Target: single-stranded DNA-binding protein from Pseudomonadota (possibly one domain of it): MSNDFRGEGNLGAQPTLKKVLVDGEPHSVAELRIFFDRFKSDGQGGYVPNGGFWLTGSIWDQRAEACVEHLQRGARVHAIGELVQETWIDRETGDERSEFKLNLDAVYPSLVKIEAVRFKPKREAPPAAGA

Starting binder, a nanobody (VHH), numbered sequentially along the chain: QVQLVESGGGLVQAGGSLRLSCAASGYTSSIYNVGWFRQAPGKEREGVAAMFFKSGDTLYADSVKGRFTISRDKGKNTVYLQMDSLKPEDTATYYCAARRDGSWYRGARHWGQGTQVTVSS

The predicted pose of the binder on its target:
Amino acid sequence: MSNDFRGEGNLGAQPTLKKVLVDGEPHSVAELRIFFDRFKSDGQGGYVPNGGFWLTGSIWDQRAEACVEHLQRGARVHAIGELVQETWIDRETGDERSEFKLNLDAVYPSLVKIEAVRFKPKREAPPAAGA
Amino acid sequence: QVQLVESGGGLVQAGGSLRLSCAASGYTSSIYNVGWFRQAPGKEREGVAAMFFKSGDTLYADSVKGRFTISRDKGKNTVYLQMDSLKPEDTATYYCAARRDGSWYRGARHWGQGTQVTVSS
Repeated sequence: MSNDFRGEGNLGAQPTLKKVLVDGEPHSVAELRIFFDRFKSDGQGGYVPNGGFWLTGSIWDQRAEACVEHLQRGARVHAIGELVQETWIDRETGDERSEFKLNLDAVYPSLVKIEAVRFKPKREAPPAAGA
Repeated sequence: QVQLVESGGGLVQAGGSLRLSCAASGYTSSIYNVGWFRQAPGKEREGVAAMFFKSGDTLYADSVKGRFTISRDKGKNTVYLQMDSLKPEDTATYYCAARRDGSWYRGARHWGQGTQVTVSS
């Protein structure tokens, strides 16, 4: 069971990248801080801000490296993943702390905010099974 | 299809040094990372050191930081593990493993055959 999340927002900072061992396996993980804005009609054909919220998300491995390489502060993105709650005890106060975070499956830049796209050259196809 | 061959294992006295090699062949241009793992008798296999091929970044298990160094030849598909200040607890079978681009989400790695390292006191 999962709590699926889909939202559109802006990065508040450059994504950060960390390399870690998880169960002895090397992984990359990127952290993205995203503001998910909301707007409402002003009644005159325009729109005004109507709140929003911040979420921190983590994305792994090649997707993490792509985020850090290609995204920057202010980038408009669509984020897809699982909403989770992390809970811990504040070491200094003893208080229980919690925060909602995203386990991201995918992050896509908004096309309406892009001036140009360059795709990687097509790689040599892998051999067919049994070839 | 990536093939890995380890070499350089052997018997060494405590405090000594040893250099392991991992030669990669096949579709090596797609290698995402290479890691060294070890397994001692009666213990679970553990990650020791890793290198990400694009960035050159390295990771080490706490038990070997400052003593072991992972490196690779420029322009070659050979990865090394330099092991200095060896201790008897470093005794294990050492394996290199490669993960290819896009293969991480399948759970599989490409493993070498292993090479034995024995550190006598």

Everything below, structures and outcomes alike, was computed by a structural model and not measured; the effects are plausible but unverified.

## Step 1: N33T/Y105G

The first reference was the starting binder. N33, in CDR1, rested against P26 of the target, while Y105, in CDR3, had no lasting contact with it. The mutations replaced an amide side chain with a smaller hydroxyl one and removed an aromatic ring.

The pair outperformed the reference in silico, and both mutations were carried forward. T33 kept the contact with target P26, and G105 only grazed D61, Q62 and R63. Nearby, the binder's R99 exchanged its salt bridge with target E25 for one with D61 and added an H-bond to the backbone of P26. K54 lost its salt bridge with E69. Removing the bulky Y105 may have given CDR3 room to settle, but the two mutations were not tested apart.

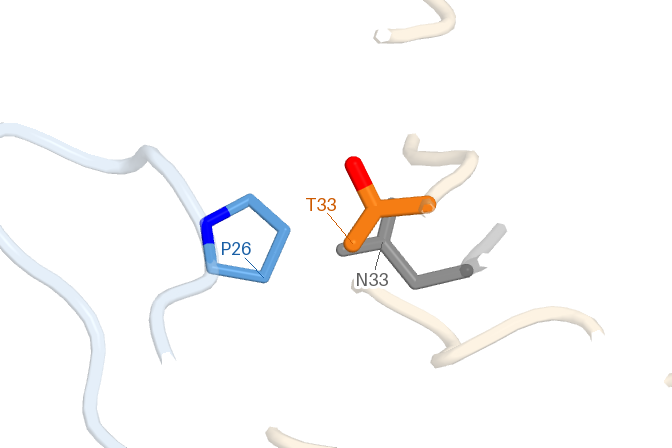
Close-up of N33T beside target residue P26, with the old side chain in gray, the new one in orange and the target in blue. Here and below, any dashes link polar atoms that lie close in one sampled model; some don't hold up in repeat predictions, and the text doesn't count them.

## Step 2: R106K

R106 sits in CDR3 and made no steady contact with the target. Lysine kept the positive charge on a differently shaped side chain.

Predicted binding was essentially unchanged, so the reference stayed as it was. K106 found no lasting partner either. That fits the result: a like-for-like charge swap at a position that does not engage the target would be expected to matter little.

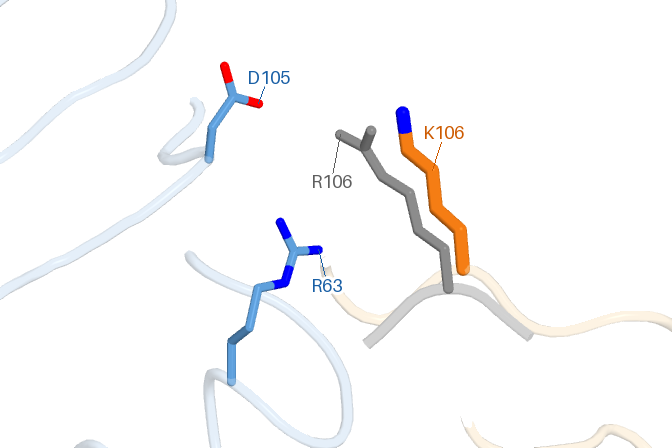
Close-up of R106K, with target residues R63 and D105 drawn.

## Step 3: L59Y

L59, at the end of CDR2, lay against a patch formed by target K19, V20, L21 and P26. The mutation put a larger, aromatic side chain with a polar hydroxyl in its place.

This was a predicted loss, and L59 was retained. The model could not place Y59 with confidence, so its new contacts are unknown. A likely reason is that the patch accommodates a compact aliphatic side chain better than a bulky ring.

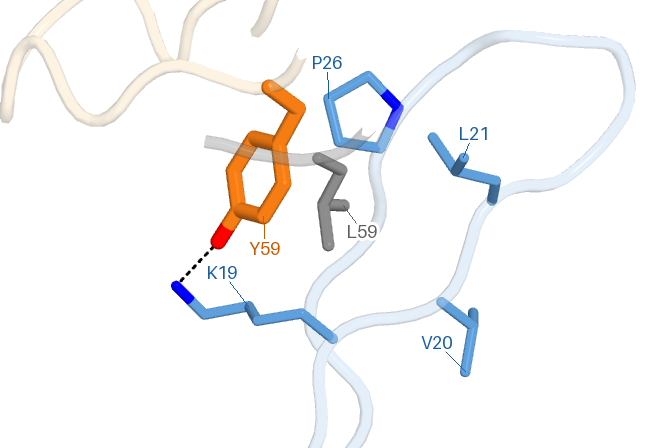
Close-up of L59Y, with target residues K19, V20, L21 and P26 drawn.

## Step 4: S55D/D101Y

S55, in CDR2, formed an H-bond with target K19. D101, in CDR3, touched Q62 and formed a salt bridge with R123. One mutation introduced a negative charge; the other exchanged one for an aromatic ring with a hydroxyl.

The double mutant ranked better than the reference and replaced it. D55 now formed a salt bridge with target K19, while Y101 lay against Q62 and E65 and also H-bonded to E65. The binder's Y32 moved from Q62 and E65 to H-bonds with D61 and the backbone of S28. Opposite charges at D55 and K19 probably helped, though the step cannot divide the gain between the two mutations.

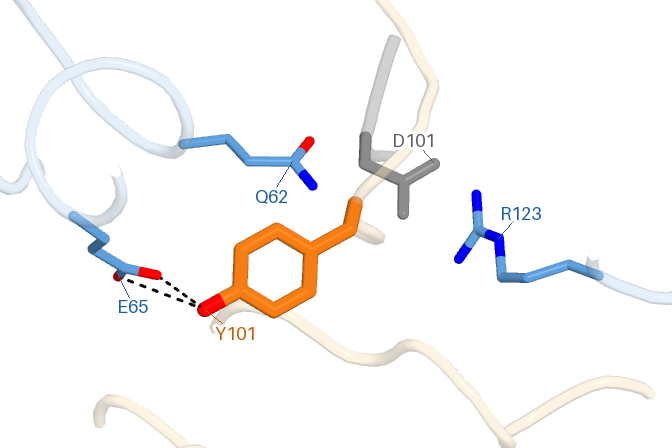
Close-up of D101Y, with target residues Q62, E65 and R123 drawn.

## Step 5: F52L/D55G

Both residues are in CDR2. F52 covered target K19, P26 and H27, and D55 held its salt bridge with K19. The mutations traded the aromatic ring for a smaller aliphatic side chain and removed the acidic one altogether.

The model predicted a large loss, and neither mutation was kept. Neither L52 nor G55 could be placed reliably. Glycine cannot supply the charge that paired with K19, and leucine offers no aromatic surface; either change, or both, could lie behind the drop.

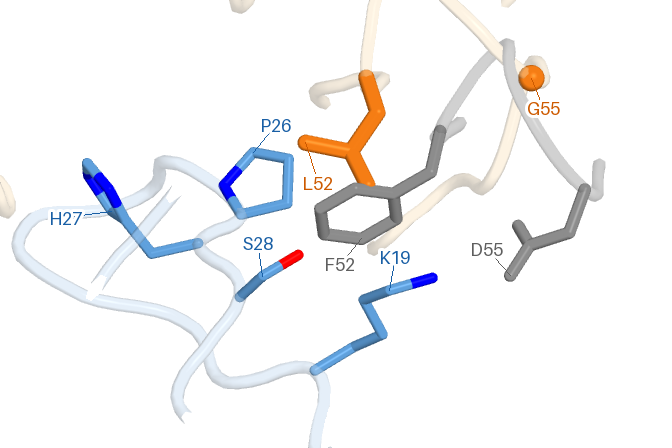
Close-up of F52L/D55G, with target residues K19, P26, H27 and S28 drawn.

## Step 6: D55Y

The same CDR2 position was changed alone, with D55 again starting from its salt bridge with target K19. Tyrosine is larger and uncharged.

Predicted binding was greatly reduced, and D55 stayed. Y55 leaned on target E65 instead, and the binder's Y27 picked up a contact with R123. These new contacts did not make up for the change, probably because a neutral ring cannot replace the acid's charge pairing with K19.

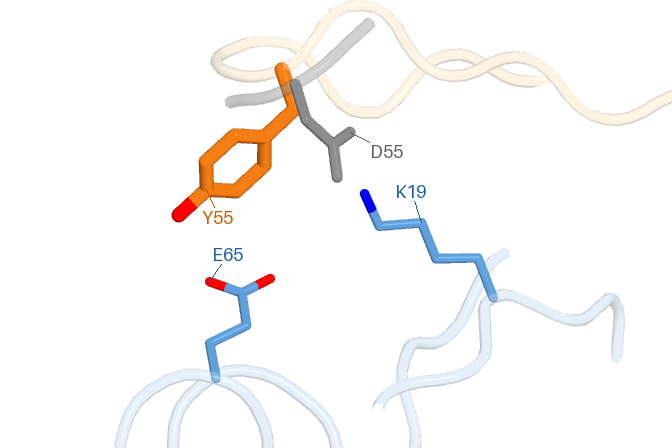
Close-up of D55Y, with target residues K19 and E65 drawn.

## Step 7: L59E

L59 still lay across target K19, V20, L21 and P26. Glutamate is similar in length but carries a negative charge.

The mutant ranked far worse than the reference and was dropped. E59 had no dependable placement in the model. Although K19 is close by, the rest of this patch is largely nonpolar, a poor setting for a charged group that must shed water to fit there.

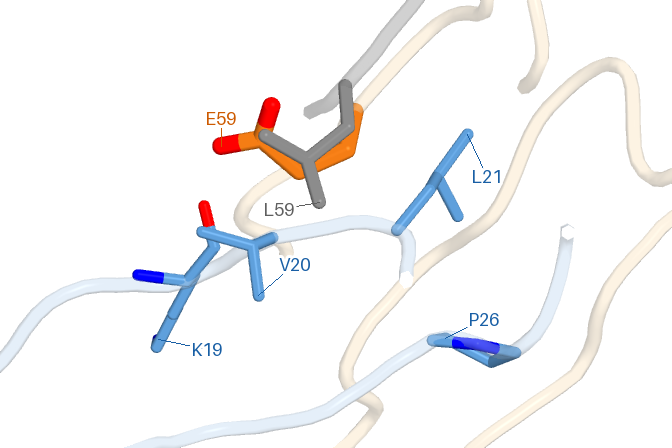
Close-up of L59E, with target residues K19, V20, L21 and P26 drawn.

## Step 8: A50V

A50, at the start of CDR2, made a small contact with target P26. Valine added bulk without changing the nonpolar character.

The mutation underperformed in silico, and A50 remained. V50 still touched P26, but the binder's Y32 lost its H-bond to target S28 and F37 lost its contact with G24. The extra volume may have disturbed a close fit around this position.

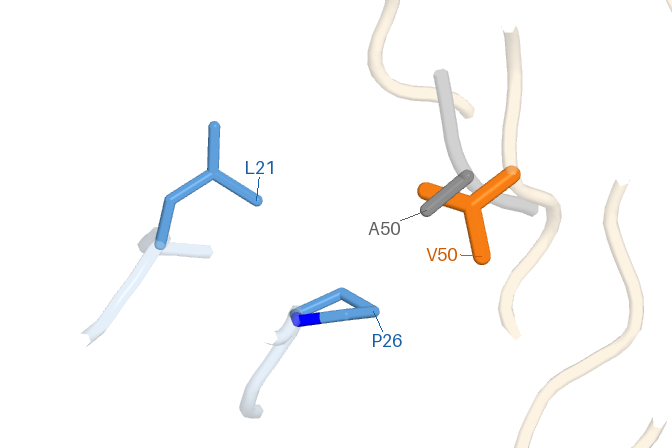
Close-up of A50V, with target residues L21 and P26 drawn.

## Step 9: Y27L

Y27, in CDR1, touched P126 and P127 near the target's C-terminal end. Leucine is smaller and lacks both the ring and the hydroxyl.

The result was a predicted gain, and L27 entered the reference. The new side chain had no steady contact with the target, and the whole pose shifted. Y32 gave up its H-bonds to S28 and D61, while Y101 gained an H-bond to S28 and a contact with D61. K54 formed a salt bridge with E65. The contacts do not fully explain the gain, but the tyrosine's hold on the two prolines may have been worth little.

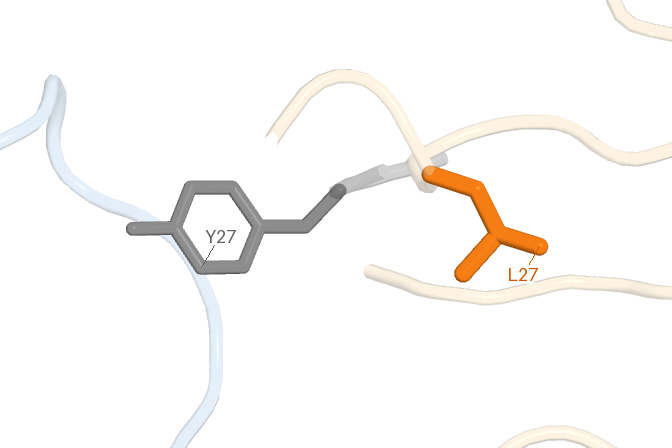
Close-up of Y27L, with the old binder laid onto the new pose and no target residue close enough to be drawn.

## Step 10: M51L/G102R

M51, in CDR2, grazed target P26, and G102, in CDR3, brushed D61 and Q62. The mutations made a modest nonpolar swap and added a long, positively charged side chain.

Together they brought a large predicted loss, and the reference did not change. L51 had no steady contact. R102 H-bonded to Q62 through its backbone, not its side chain. The pose shifted again: Y101 lost its H-bond to S28 and its contact with D61, and K54 switched from E65 to E69. The bulk added at 102 may have pushed CDR3 out of place, although M51L was not tested separately.

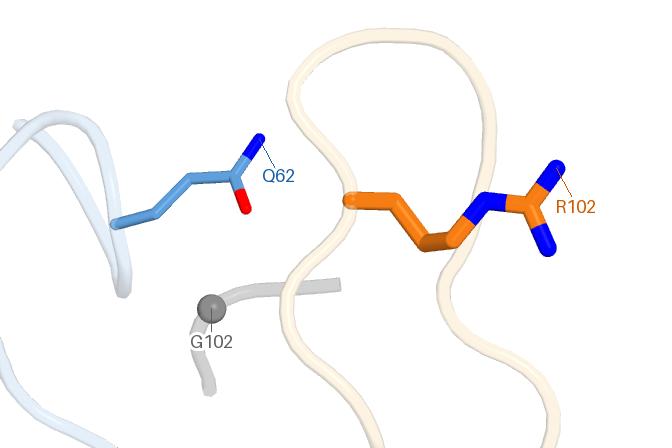
Close-up of G102R, with the old binder laid onto the new pose and target residue Q62 drawn.

## Step 11: F52Q/G102L

F52 covered target K19, P26 and H27, and G102 again brushed D61 and Q62. Here a polar amide replaced the aromatic ring, and a nonpolar side chain was added to the glycine.

The pair ranked far worse in the model and was not adopted. Neither Q52 nor L102 had a trustworthy position. Glutamine lacks the broad nonpolar face of phenylalanine, which could account for part of the loss, but the step does not separate it from the added bulk at 102.

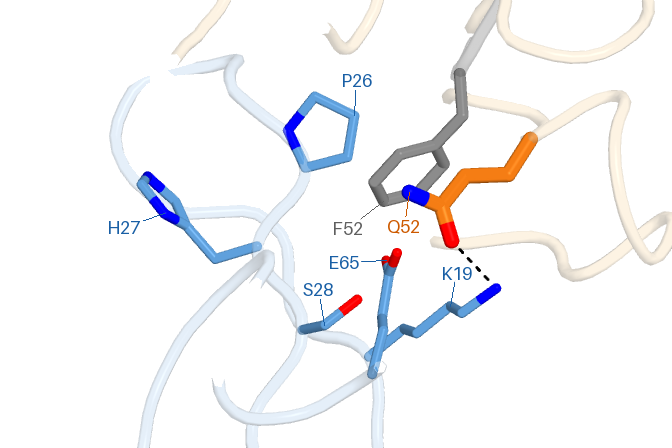
Close-up of F52Q, with target residues K19, P26, H27, S28 and E65 drawn.

## Step 12: K54A

K54, in CDR2, formed a salt bridge with target E65. Alanine removed the charge and most of the side chain.

Predicted binding stayed level, and K54 was kept. A54 touched nothing steadily. The salt bridge therefore seems to add little here, perhaps because an exposed charge pair gains little over contact with water.

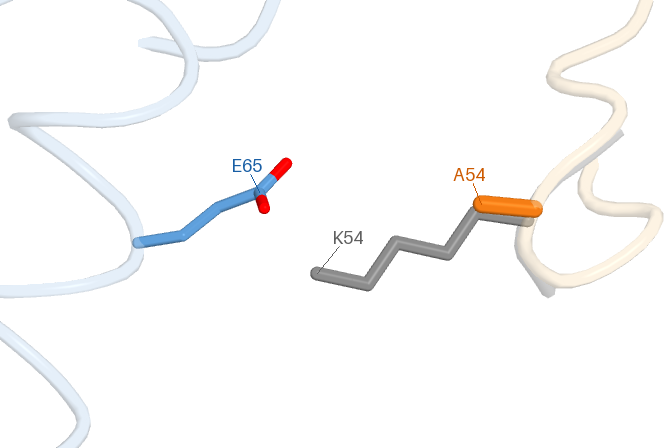
Close-up of K54A, with target residue E65 drawn.

## Step 13: L59W

L59 was still in place over target K19, V20, L21 and P26. Tryptophan is the largest of the natural side chains, with a broad aromatic surface.

This mutation produced a large predicted loss and was discarded. The model gave no reliable position for W59. Its size is the probable problem, since the patch already accommodated leucine.

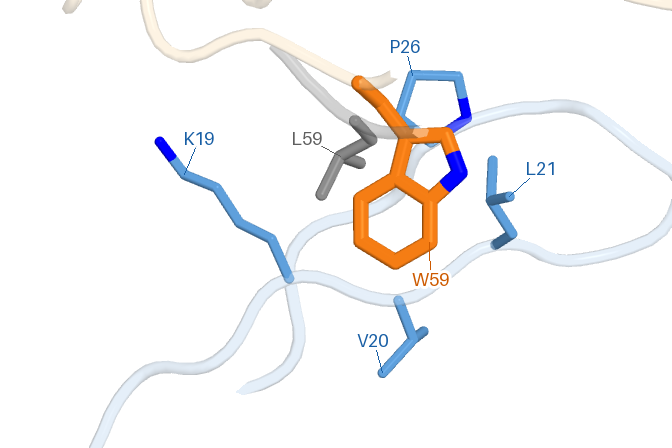
Close-up of L59W, with target residues K19, V20, L21 and P26 drawn.

## Step 14: A50G

A50 still rested against target P26. Glycine removed its only side-chain carbon.

The mutant outperformed the reference in silico and took its place. G50 made only slight contact with L21 and P26. Less bulk at this spot may allow the surfaces to fit together more easily.

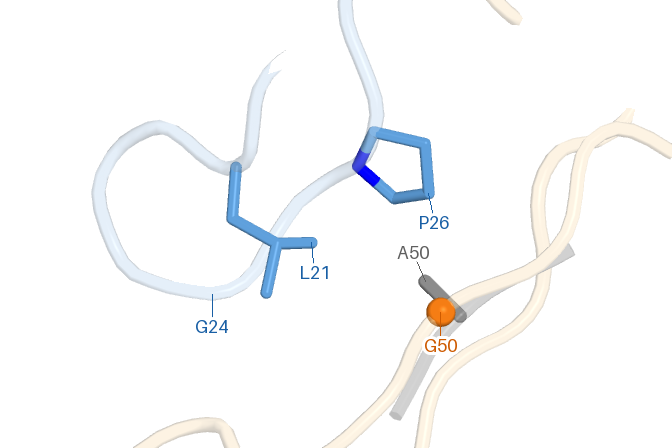
Close-up of A50G, with target residues L21, G24 and P26 drawn.

## Step 15: G102Y

G102, in CDR3, brushed target D61 and Q62. Tyrosine added a large aromatic side chain with a hydroxyl.

Predicted binding was reduced, and G102 stayed. Y102 only skimmed Q62, and the pose shifted. Y32 gained H-bonds to S28 and E65 and a contact with D61, but Y101 lost its H-bond to S28 and its contact with D61, and K54 lost its salt bridge with E65. The large side chain probably disrupted the arrangement of CDR3.

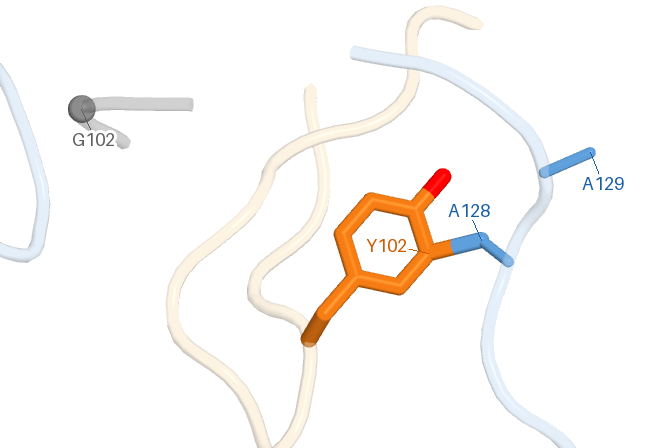
Close-up of G102Y, with the old binder laid onto the new pose and target residues A128 and A129 drawn.

## The final design

The best design was the one from step 14, carrying Y27L, N33T, A50G, S55D, D101Y and Y105G. It ranked far better than the starting binder, with moderate confidence in its modelled interface.

Final binder: QVQLVESGGGLVQAGGSLRLSCAASGLTSSIYTVGWFRQAPGKEREGVAGMFFKDGDTLYADSVKGRFTISRDKGKNTVYLQMDSLKPEDTATYYCAARRYGSWGRGARHWGQGTQVTVSS

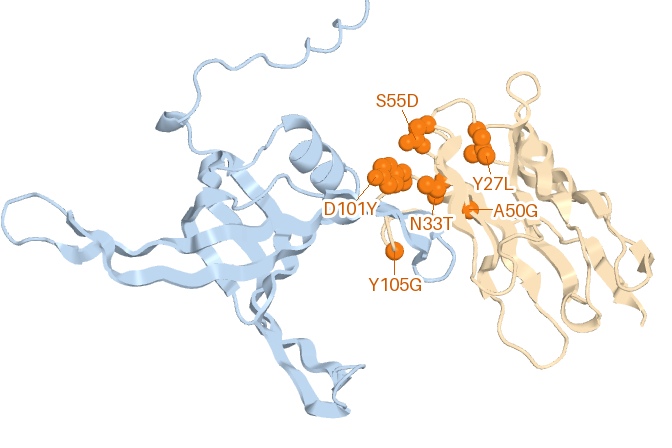
The whole final complex, with the target in pale blue, the binder in pale orange and the side chains that differ from the start as orange spheres.

## What this target wants from a binder

The predictions favor a CDR2 that combines nonpolar contact with one well-placed negative charge. Position 59 is the clearest case: leucine suits the patch of target K19, V20, L21 and P26, while tyrosine, tryptophan and glutamate all ranked worse. Large rings and charge are best avoided there. Position 55 favors aspartate, which pairs with K19; tyrosine alone was costly. Position 50 wants very little bulk, with glycine ahead of alanine and alanine ahead of valine.

Phenylalanine at 52 is probably worth keeping for its contact with K19, P26 and H27, but both of its replacements were tested alongside another mutation. K54 appears dispensable despite its salt bridge.

In CDR3, glycine is favored at 102. Tyrosine lost on its own, and arginine and leucine lost in pairs, so added bulk looks risky. Tyrosine at 101 reaches S28, D61, Q62 and E65 in the final model, though its benefit was never separated from that of S55D. R99 and R109 both form salt bridges with E25, and W104 covers V22, H27 and W60; these look useful but were never varied.

In CDR1, leucine at 27 was preferred to tyrosine despite touching nothing, a reminder that more contacts do not always mean a better prediction. Threonine at 33 keeps the contact with P26, but its own contribution remains unresolved.